The target is a bacterial protein annotated as required for attachment to host cells; the sequence used may represent a single domain.

Target sequence: MNKRYIVTANAARARIFAHQAGVVREVETLVHPEGRLHTGDLRTGGKGEADDSATHSPRQSGNDDATMEKHAAFFAKEVADYMRQARTQGKADEFIIAAAPHFLGLLRQKLDKPTQECVIHTLDKDLSGASEEDLAEKFRPPLG

Its binding site combines several strands, a helical segment and the C-terminal tail, and is addressed here by a 91-residue minibinder.

Starting binder sequence: GKTPEQKRLEAEFLRVFAQVRKTAEKVRVASGEENPLVEYLDGKILNLNSIILIFWLFIDEADTAEEKRKVVRELKRFRDALRREYRRRAQ

Structure prediction before any mutation:
Amino acid sequence: MNKRYIVTANAARARIFAHQAGVVREVETLVHPEGRLHTGDLRTGGKGEADDSATHSPRQSGNDDATMEKHAAFFAKEVADYMRQARTQGKADEFIIAAAPHFLGLLRQKLDKPTQECVIHTLDKDLSGASEEDLAEKFRPPLG
Amino acid sequence: GKTPEQKRLEAEFLRVFAQVRKTAEKVRVASGEENPLVEYLDGKILNLNSIILIFWLFIDEADTAEEKRKVVRELKRFRDALRREYRRRAQ
């Protein structure tokens, strides 16, 4: 028997789902507090450069891009620590991670080797907005 | 949309996937377990249903013909390994 967690994440939120016997049930939500406060002014430009062109100055003092990257790296560490604890506490022995490539890269940098070895699959998609029903359907292979 | 080559590769995936599912059922019966541990590619041991899930996700995630071709090749390797696993258990 395997205990699988599905981790959907971006720089502001991670949602953790237990996946057993074709059933998906959310067991935890991790939220980055600093991301909540500033996501509003960056949400309209969250697709890259549209609204943050004024903040794209090279490594200037007070540069919001550098600050947001530090927050993303910090949050990736928090998610990685949650995963490590879930593994060491016997709550999960397999992980699937769904996150856009940048955050996925940050998360992989923060995972310890034993926890990385428990990641059986990654998806380069931010599924943090998906319902439990959508995730259950996506992660249900046709079994004959 | 998808190119004709991508569509052919997806069709080939489905044919091989069906062969894997058939062999998986034989392994389940031979082992007496719904979700036995089996050897995956590169020697990693995983639950059978997890491996089948991973391949299903792989083909959906493959965006190019080259990526799809790799998935089909790896699925065939797993199919052959699973057939050997069945034969070992059936002795």

The target's strands contribute Arg4, Glu94, Ile96, His121 and Leu123, its helix Lys138 and Phe139, and its tail Arg140 to Gly144. The binder meets this surface mainly through its second helix. All structures and effects on binding are computed rather than measured. Each trial makes one or more replacements in the baseline, the best binder so far.

## Trial 1: Phe58Arg

In the Phe58Arg variant, predicted binding is far stronger than in the starting design. Both side chains lie against target His121 from the second helix, so the contacts alone do not explain the gain. The variant becomes the baseline.

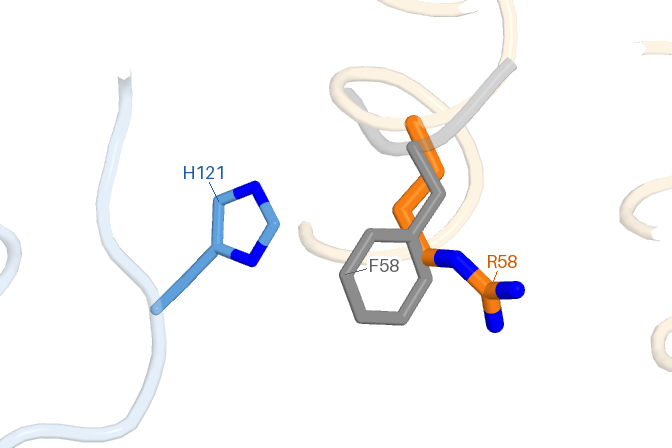
Phe58Arg beside target His121, with the old side chain gray, the new one orange and target residues blue. These views use one predicted model apiece and draw its polar contacts as dashes; the text goes by what most predictions agree on, which may be fewer bonds.

## Trial 2: Arg21Asn

The Arg21Asn variant is predicted to bind more strongly than the baseline. This first-helix position keeps its contact with target Leu143 but loses a hydrogen bond to the backbone of target Pro142. Binder Ile52 now reaches target Pro141, suggesting a better fit along the tail. The replacement is retained.

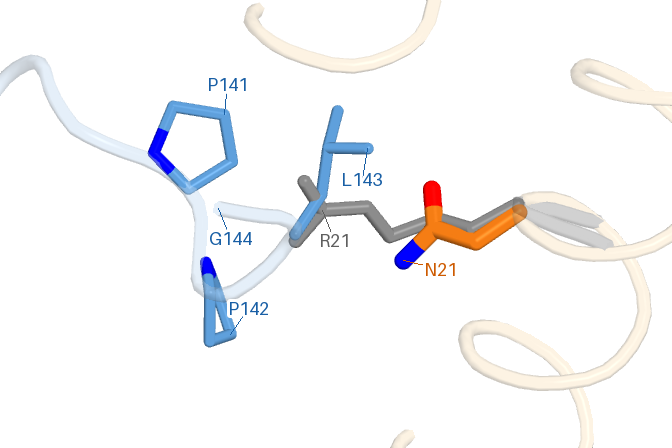
Arg21Asn with target Pro141, Pro142, Leu143 and Gly144.

## Trial 3: Arg58Lys

If Arg58Lys is introduced, essentially no change in binding is expected. Lysine rests against target His121 as arginine does, so either long, positively charged side chain appears acceptable. Arginine stays.

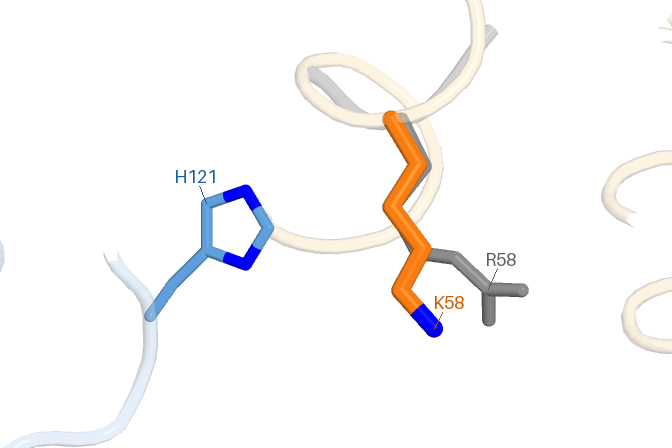
Arg58Lys beside target His121.

## Trial 4: Glu61Asp

With Glu61Asp, the modelled binder performs like the baseline. Glutamate, in the second helix, hydrogen-bonds to target His121 and touches Leu123, whereas the shorter aspartate forms salt bridges with target Lys125 and Lys138. One set of interactions may compensate for the other. Glutamate stays.

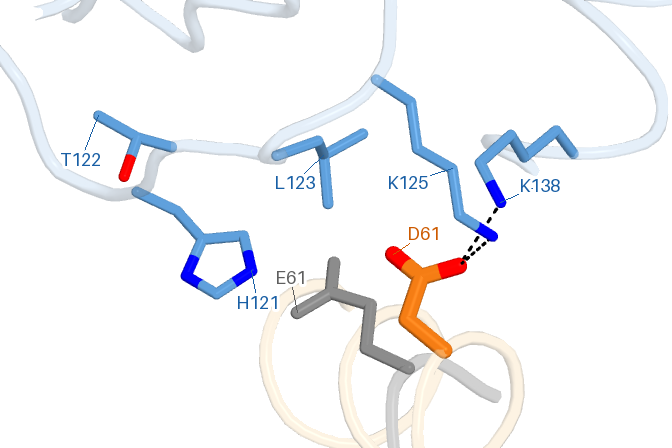
Glu61Asp with target His121, Leu123, Lys125 and Lys138.

## Trial 5: Asn21Tyr and Leu57Tyr

The computed effect of Asn21Tyr with Leu57Tyr is a large reduction in target engagement. In the baseline, Asn21 touches target Leu143, and Leu57 sits among target His121, Lys138 and Phe139. The variant cannot be placed reliably on the target. Crowding by the larger rings is plausible, but neither replacement can be singled out, and both are discarded.

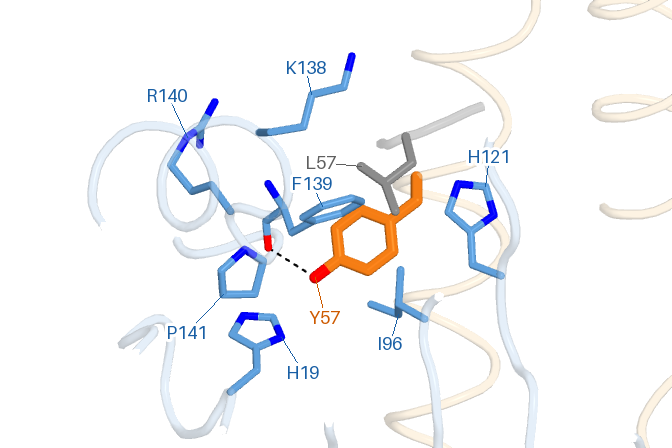
Leu57Tyr with target residues including Ile96, His121, Lys138 and Phe139.

## Trial 6: Ser50Met and Leu57Ile

In the variant combining Ser50Met and Leu57Ile, predicted binding is far weaker than in the baseline. No dependable binding arrangement emerges. Methionine cannot reproduce the hydrogen bonds from the serine hydroxyl to target Arg4 and Glu94, while isoleucine branches closer to the backbone than leucine and may fit poorly. Either second-helix replacement could be responsible, and neither is kept.

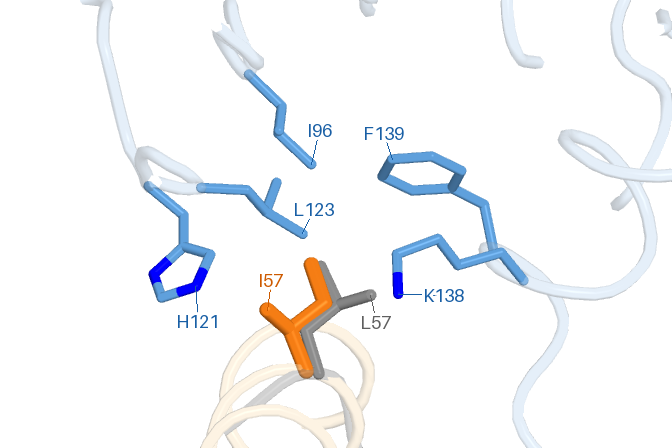
Leu57Ile, superimposed on the earlier design's pose, with target Ile96, His121, Leu123, Lys138 and Phe139.

## Trial 7: Lys44Arg and Asp60Gln

The variant carrying Lys44Arg and Asp60Gln is predicted to bind more strongly than the baseline. On the binder's second strand, lysine only grazes target Val119, whereas arginine hydrogen-bonds to the backbone of target Ile120. In the second helix, glutamine exchanges aspartate's salt bridge with target Lys138 for a hydrogen bond to that residue's backbone. Binder Trp56 also gains hydrogen bonds to the target backbone at Lys138 and Arg140. This main-chain recognition probably underlies the gain, although the replacements' contributions cannot be separated. Both enter the baseline.

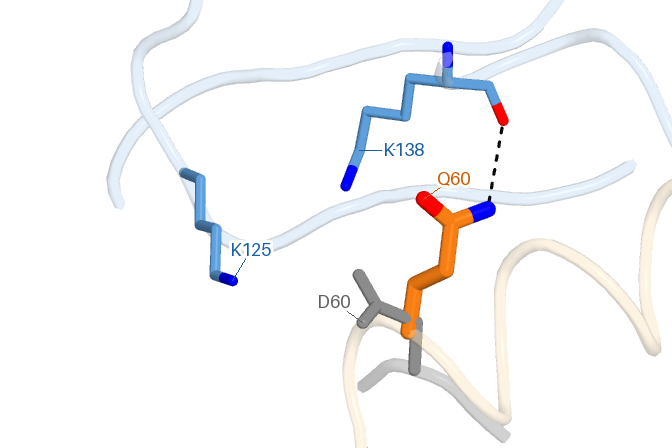
Asp60Gln with target Lys125 and Lys138.

## Trial 8: Arg58Tyr

If Arg58Tyr is introduced, binding is expected to be impaired. Arginine's contact with target His121 is lost, and tyrosine finds no lasting substitute. Taken with the phenylalanine and lysine variants, this suggests a preference for a flexible cation over an aromatic ring. Arginine stays.

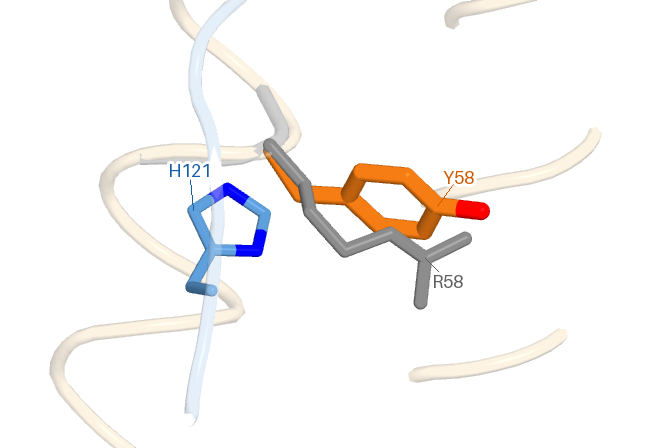
Arg58Tyr beside target His121.

## Trial 9: Gln19Glu

With Gln19Glu, the modelled binder roughly matches the baseline. Neither residue at this first-helix position touches the target consistently, which probably explains why the added charge matters little. Glutamine stays.

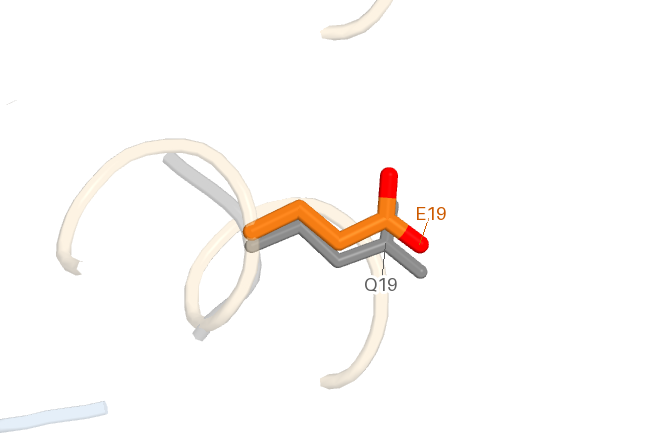
Gln19Glu, with no target residue near enough to be drawn.

## Trial 10: Leu53Asp

The computed effect of Leu53Asp is a sharp fall in target engagement. Leucine, in the second helix, nestles among target Arg4, Ile96, Phe139 and Pro141. Aspartate forms a salt bridge with Arg4 and still touches Phe139, but loses Ile96 and Pro141. Binder Phe17 also parts from target Pro142, and binder Ser50 loses its hydrogen bond to target Arg4. The new charge pair apparently cannot repay the loss of nonpolar packing, and leucine stays.

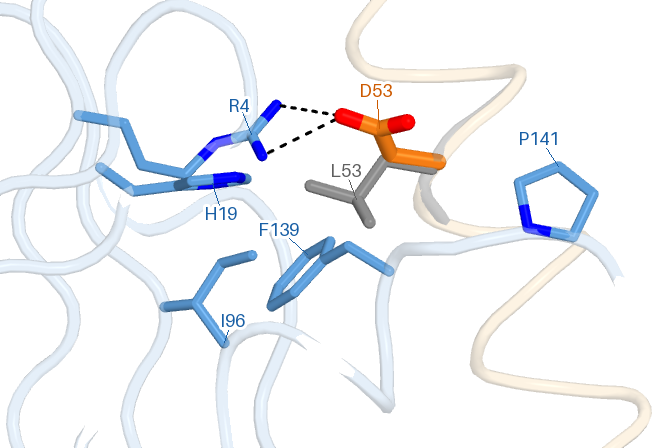
Leu53Asp with target Arg4, His19, Ile96, Phe139 and Pro141.

## Trial 11: Ile52Leu and Leu57Phe

In the variant combining Ile52Leu and Leu57Phe, predicted binding is far weaker than in the baseline. Position 52, in the second helix, loses its contact with target Pro141. Phenylalanine keeps the target neighbours of Leu57 and adds Ile96, while binder Asn35 gains a hydrogen bond to target Asn2. Extra contacts thus need not mean a better fit; the lost proline contact or strain around the ring may outweigh them. Neither replacement is kept.

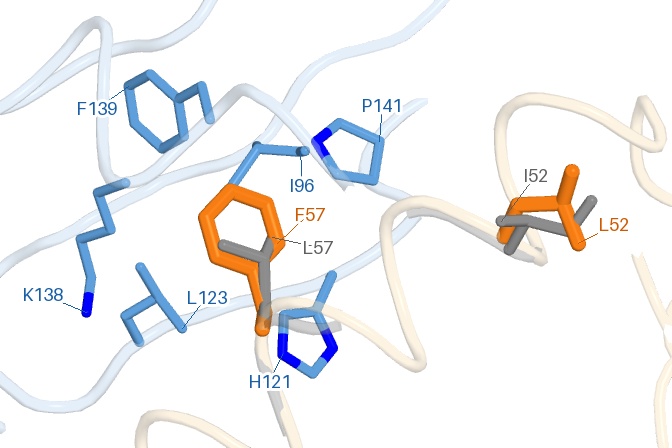
Leu57Phe and Ile52Leu with target Ile96, His121, Leu123, Lys138, Phe139 and Pro141.

## Trial 12: Leu53Lys

The Leu53Lys variant is predicted to bind much less strongly than the baseline. Its position on the target is uncertain, but a positive charge would presumably be unfavorable beside target Arg4 and the nonpolar Ile96, Phe139 and Pro141. Leucine stays.

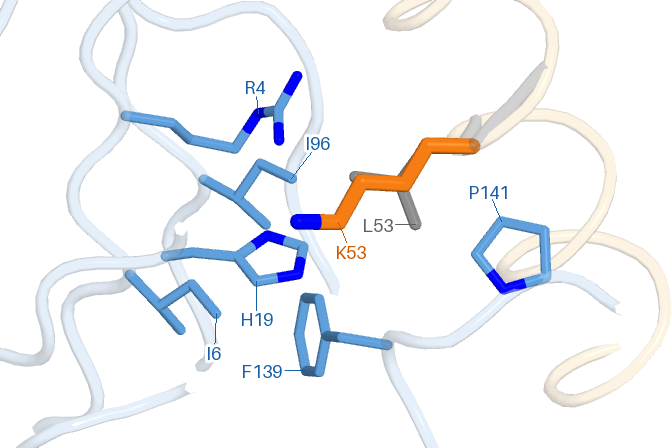
Leu53Lys, superimposed on the earlier design's pose, with target residues including Arg4, Ile96, Phe139 and Pro141.

## Trial 13: Leu53Phe

If Leu53Phe is introduced, severe impairment of binding is expected. The ring retains target Arg4, Phe139 and Pro141 but touches His19 instead of Ile96. Binder Phe17 loses target Pro141, and the hydrogen bonds from binder Arg44 to target Ile120 and from binder Trp56 to target Lys138 disappear. The added bulk seems to unsettle the wider interface, and the replacement is discarded.

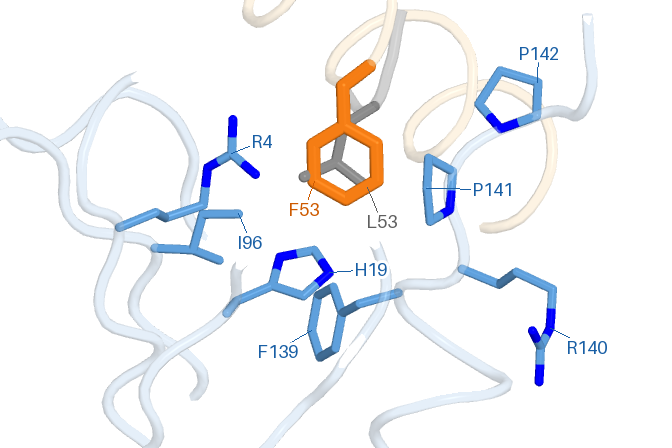
Leu53Phe with target residues including Arg4, His19, Ile96, Phe139 and Pro141.

## Trial 14: Arg44Met and Trp56Met

With Arg44Met and Trp56Met, the modelled binder falls far short of the baseline. No reliable complex is obtained. Methionine side chains cannot donate the hydrogen bonds that both original residues make to the target backbone, and they lack the broad ring that tryptophan lays against target Arg140, Pro141 and Pro142. Either loss could matter, and neither replacement is kept.

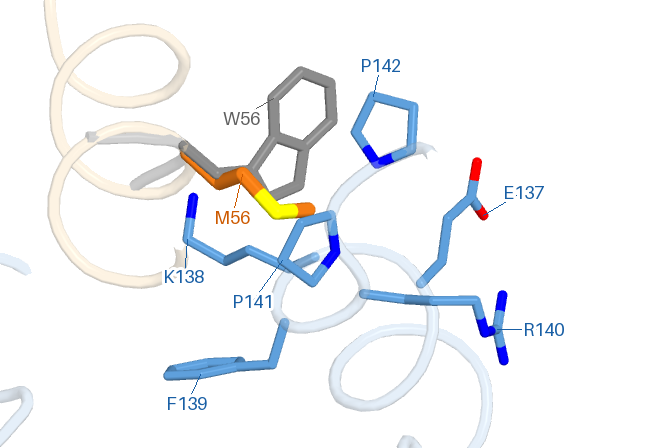
Trp56Met, superimposed on the earlier design's pose, with target Glu137 through Pro142.

## Trial 15: Phe17Met and Gln60Ser

The computed effect of Phe17Met with Gln60Ser is greatly reduced target engagement. In the first helix, methionine fails to maintain phenylalanine's contacts with target Pro141 and Pro142. Serine, probably too short for glutamine's backbone hydrogen bond, only brushes target Lys138. Binder Leu53 also loses target Ile96, and binder Trp56 its hydrogen bond to target Lys138. The decline cannot be assigned to one replacement, and both are discarded.

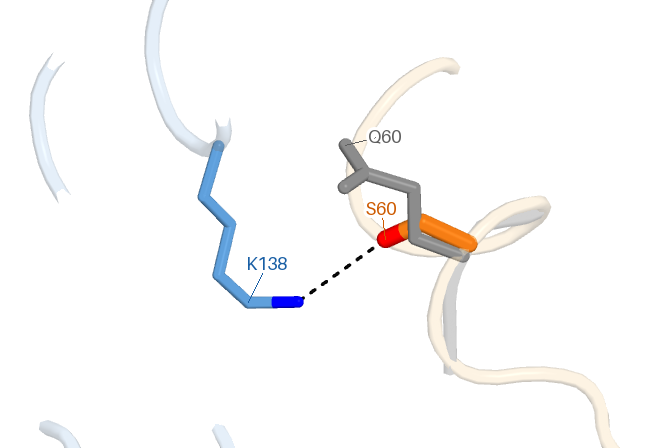
Gln60Ser beside target Lys138.

## Trial 16: Leu53Met

In the Leu53Met variant, predicted binding is weaker than in the baseline. Methionine preserves the contacts with target Arg4, Ile96 and Phe139 but misses Pro141. Its flexible, nonpolar chain may explain why it costs less than a charge or a ring. Leucine stays.

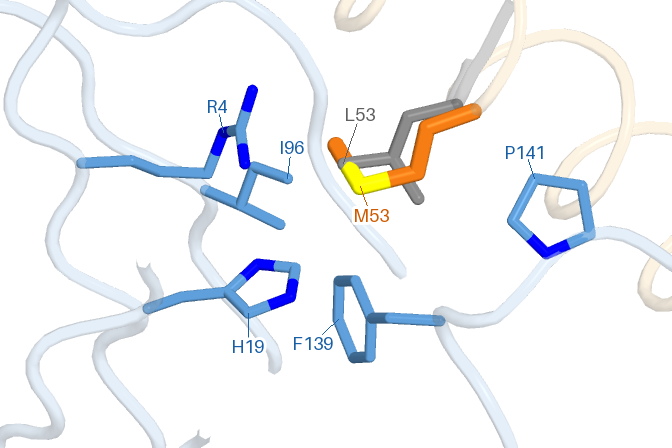
Leu53Met with target Arg4, His19, Ile96, Phe139 and Pro141.

## The final design and the target's preferences

The best design in the series carries Phe58Arg, Arg21Asn, Lys44Arg and Asp60Gln. It is predicted to bind far better than the starting design, and its interface is modelled with confidence.

Final binder sequence: GKTPEQKRLEAEFLRVFAQVNKTAEKVRVASGEENPLVEYLDGRILNLNSIILIFWLRIQEADTAEEKRKVVRELKRFRDALRREYRRRAQ

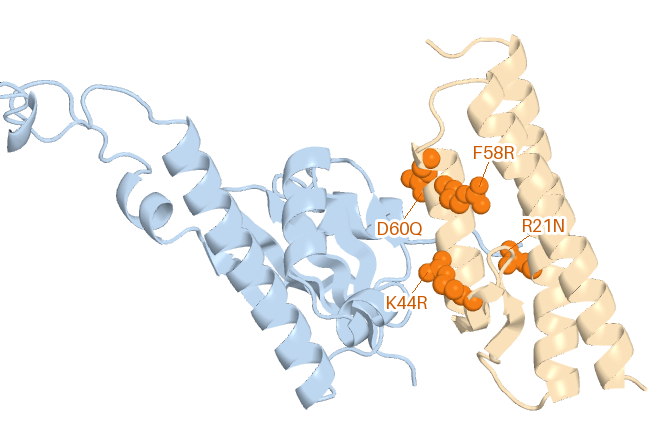
The final complex, with the target pale blue, the binder pale orange and side chains that differ from the start as orange spheres.

The predictions favor a closely fitted nonpolar core on the binder's second helix. Leu53, against target Ile96, Phe139 and Pro141, has the clearest support, outranking every alternative tried. Binder Leu57 extends this core, while binder Phe17, Ile52 and Trp56 cover the prolines of the target's tail, although evidence for these positions comes only from paired replacements.

Around the core, the predictions favor hydrogen-bonding side chains. Binder Ser50 bonds to target Arg4 and Glu94, and binder Arg44, Trp56 and Gln60 to the target backbone, as does Asn21 in the final model. Binder position 58 does best with arginine or lysine beside target His121, and position 61 accepts either acidic residue. The changes to avoid are charge or extra bulk at 53, aromatic rings at 58 and, more tentatively, reshaping Leu57 or removing the rings that meet the target's prolines.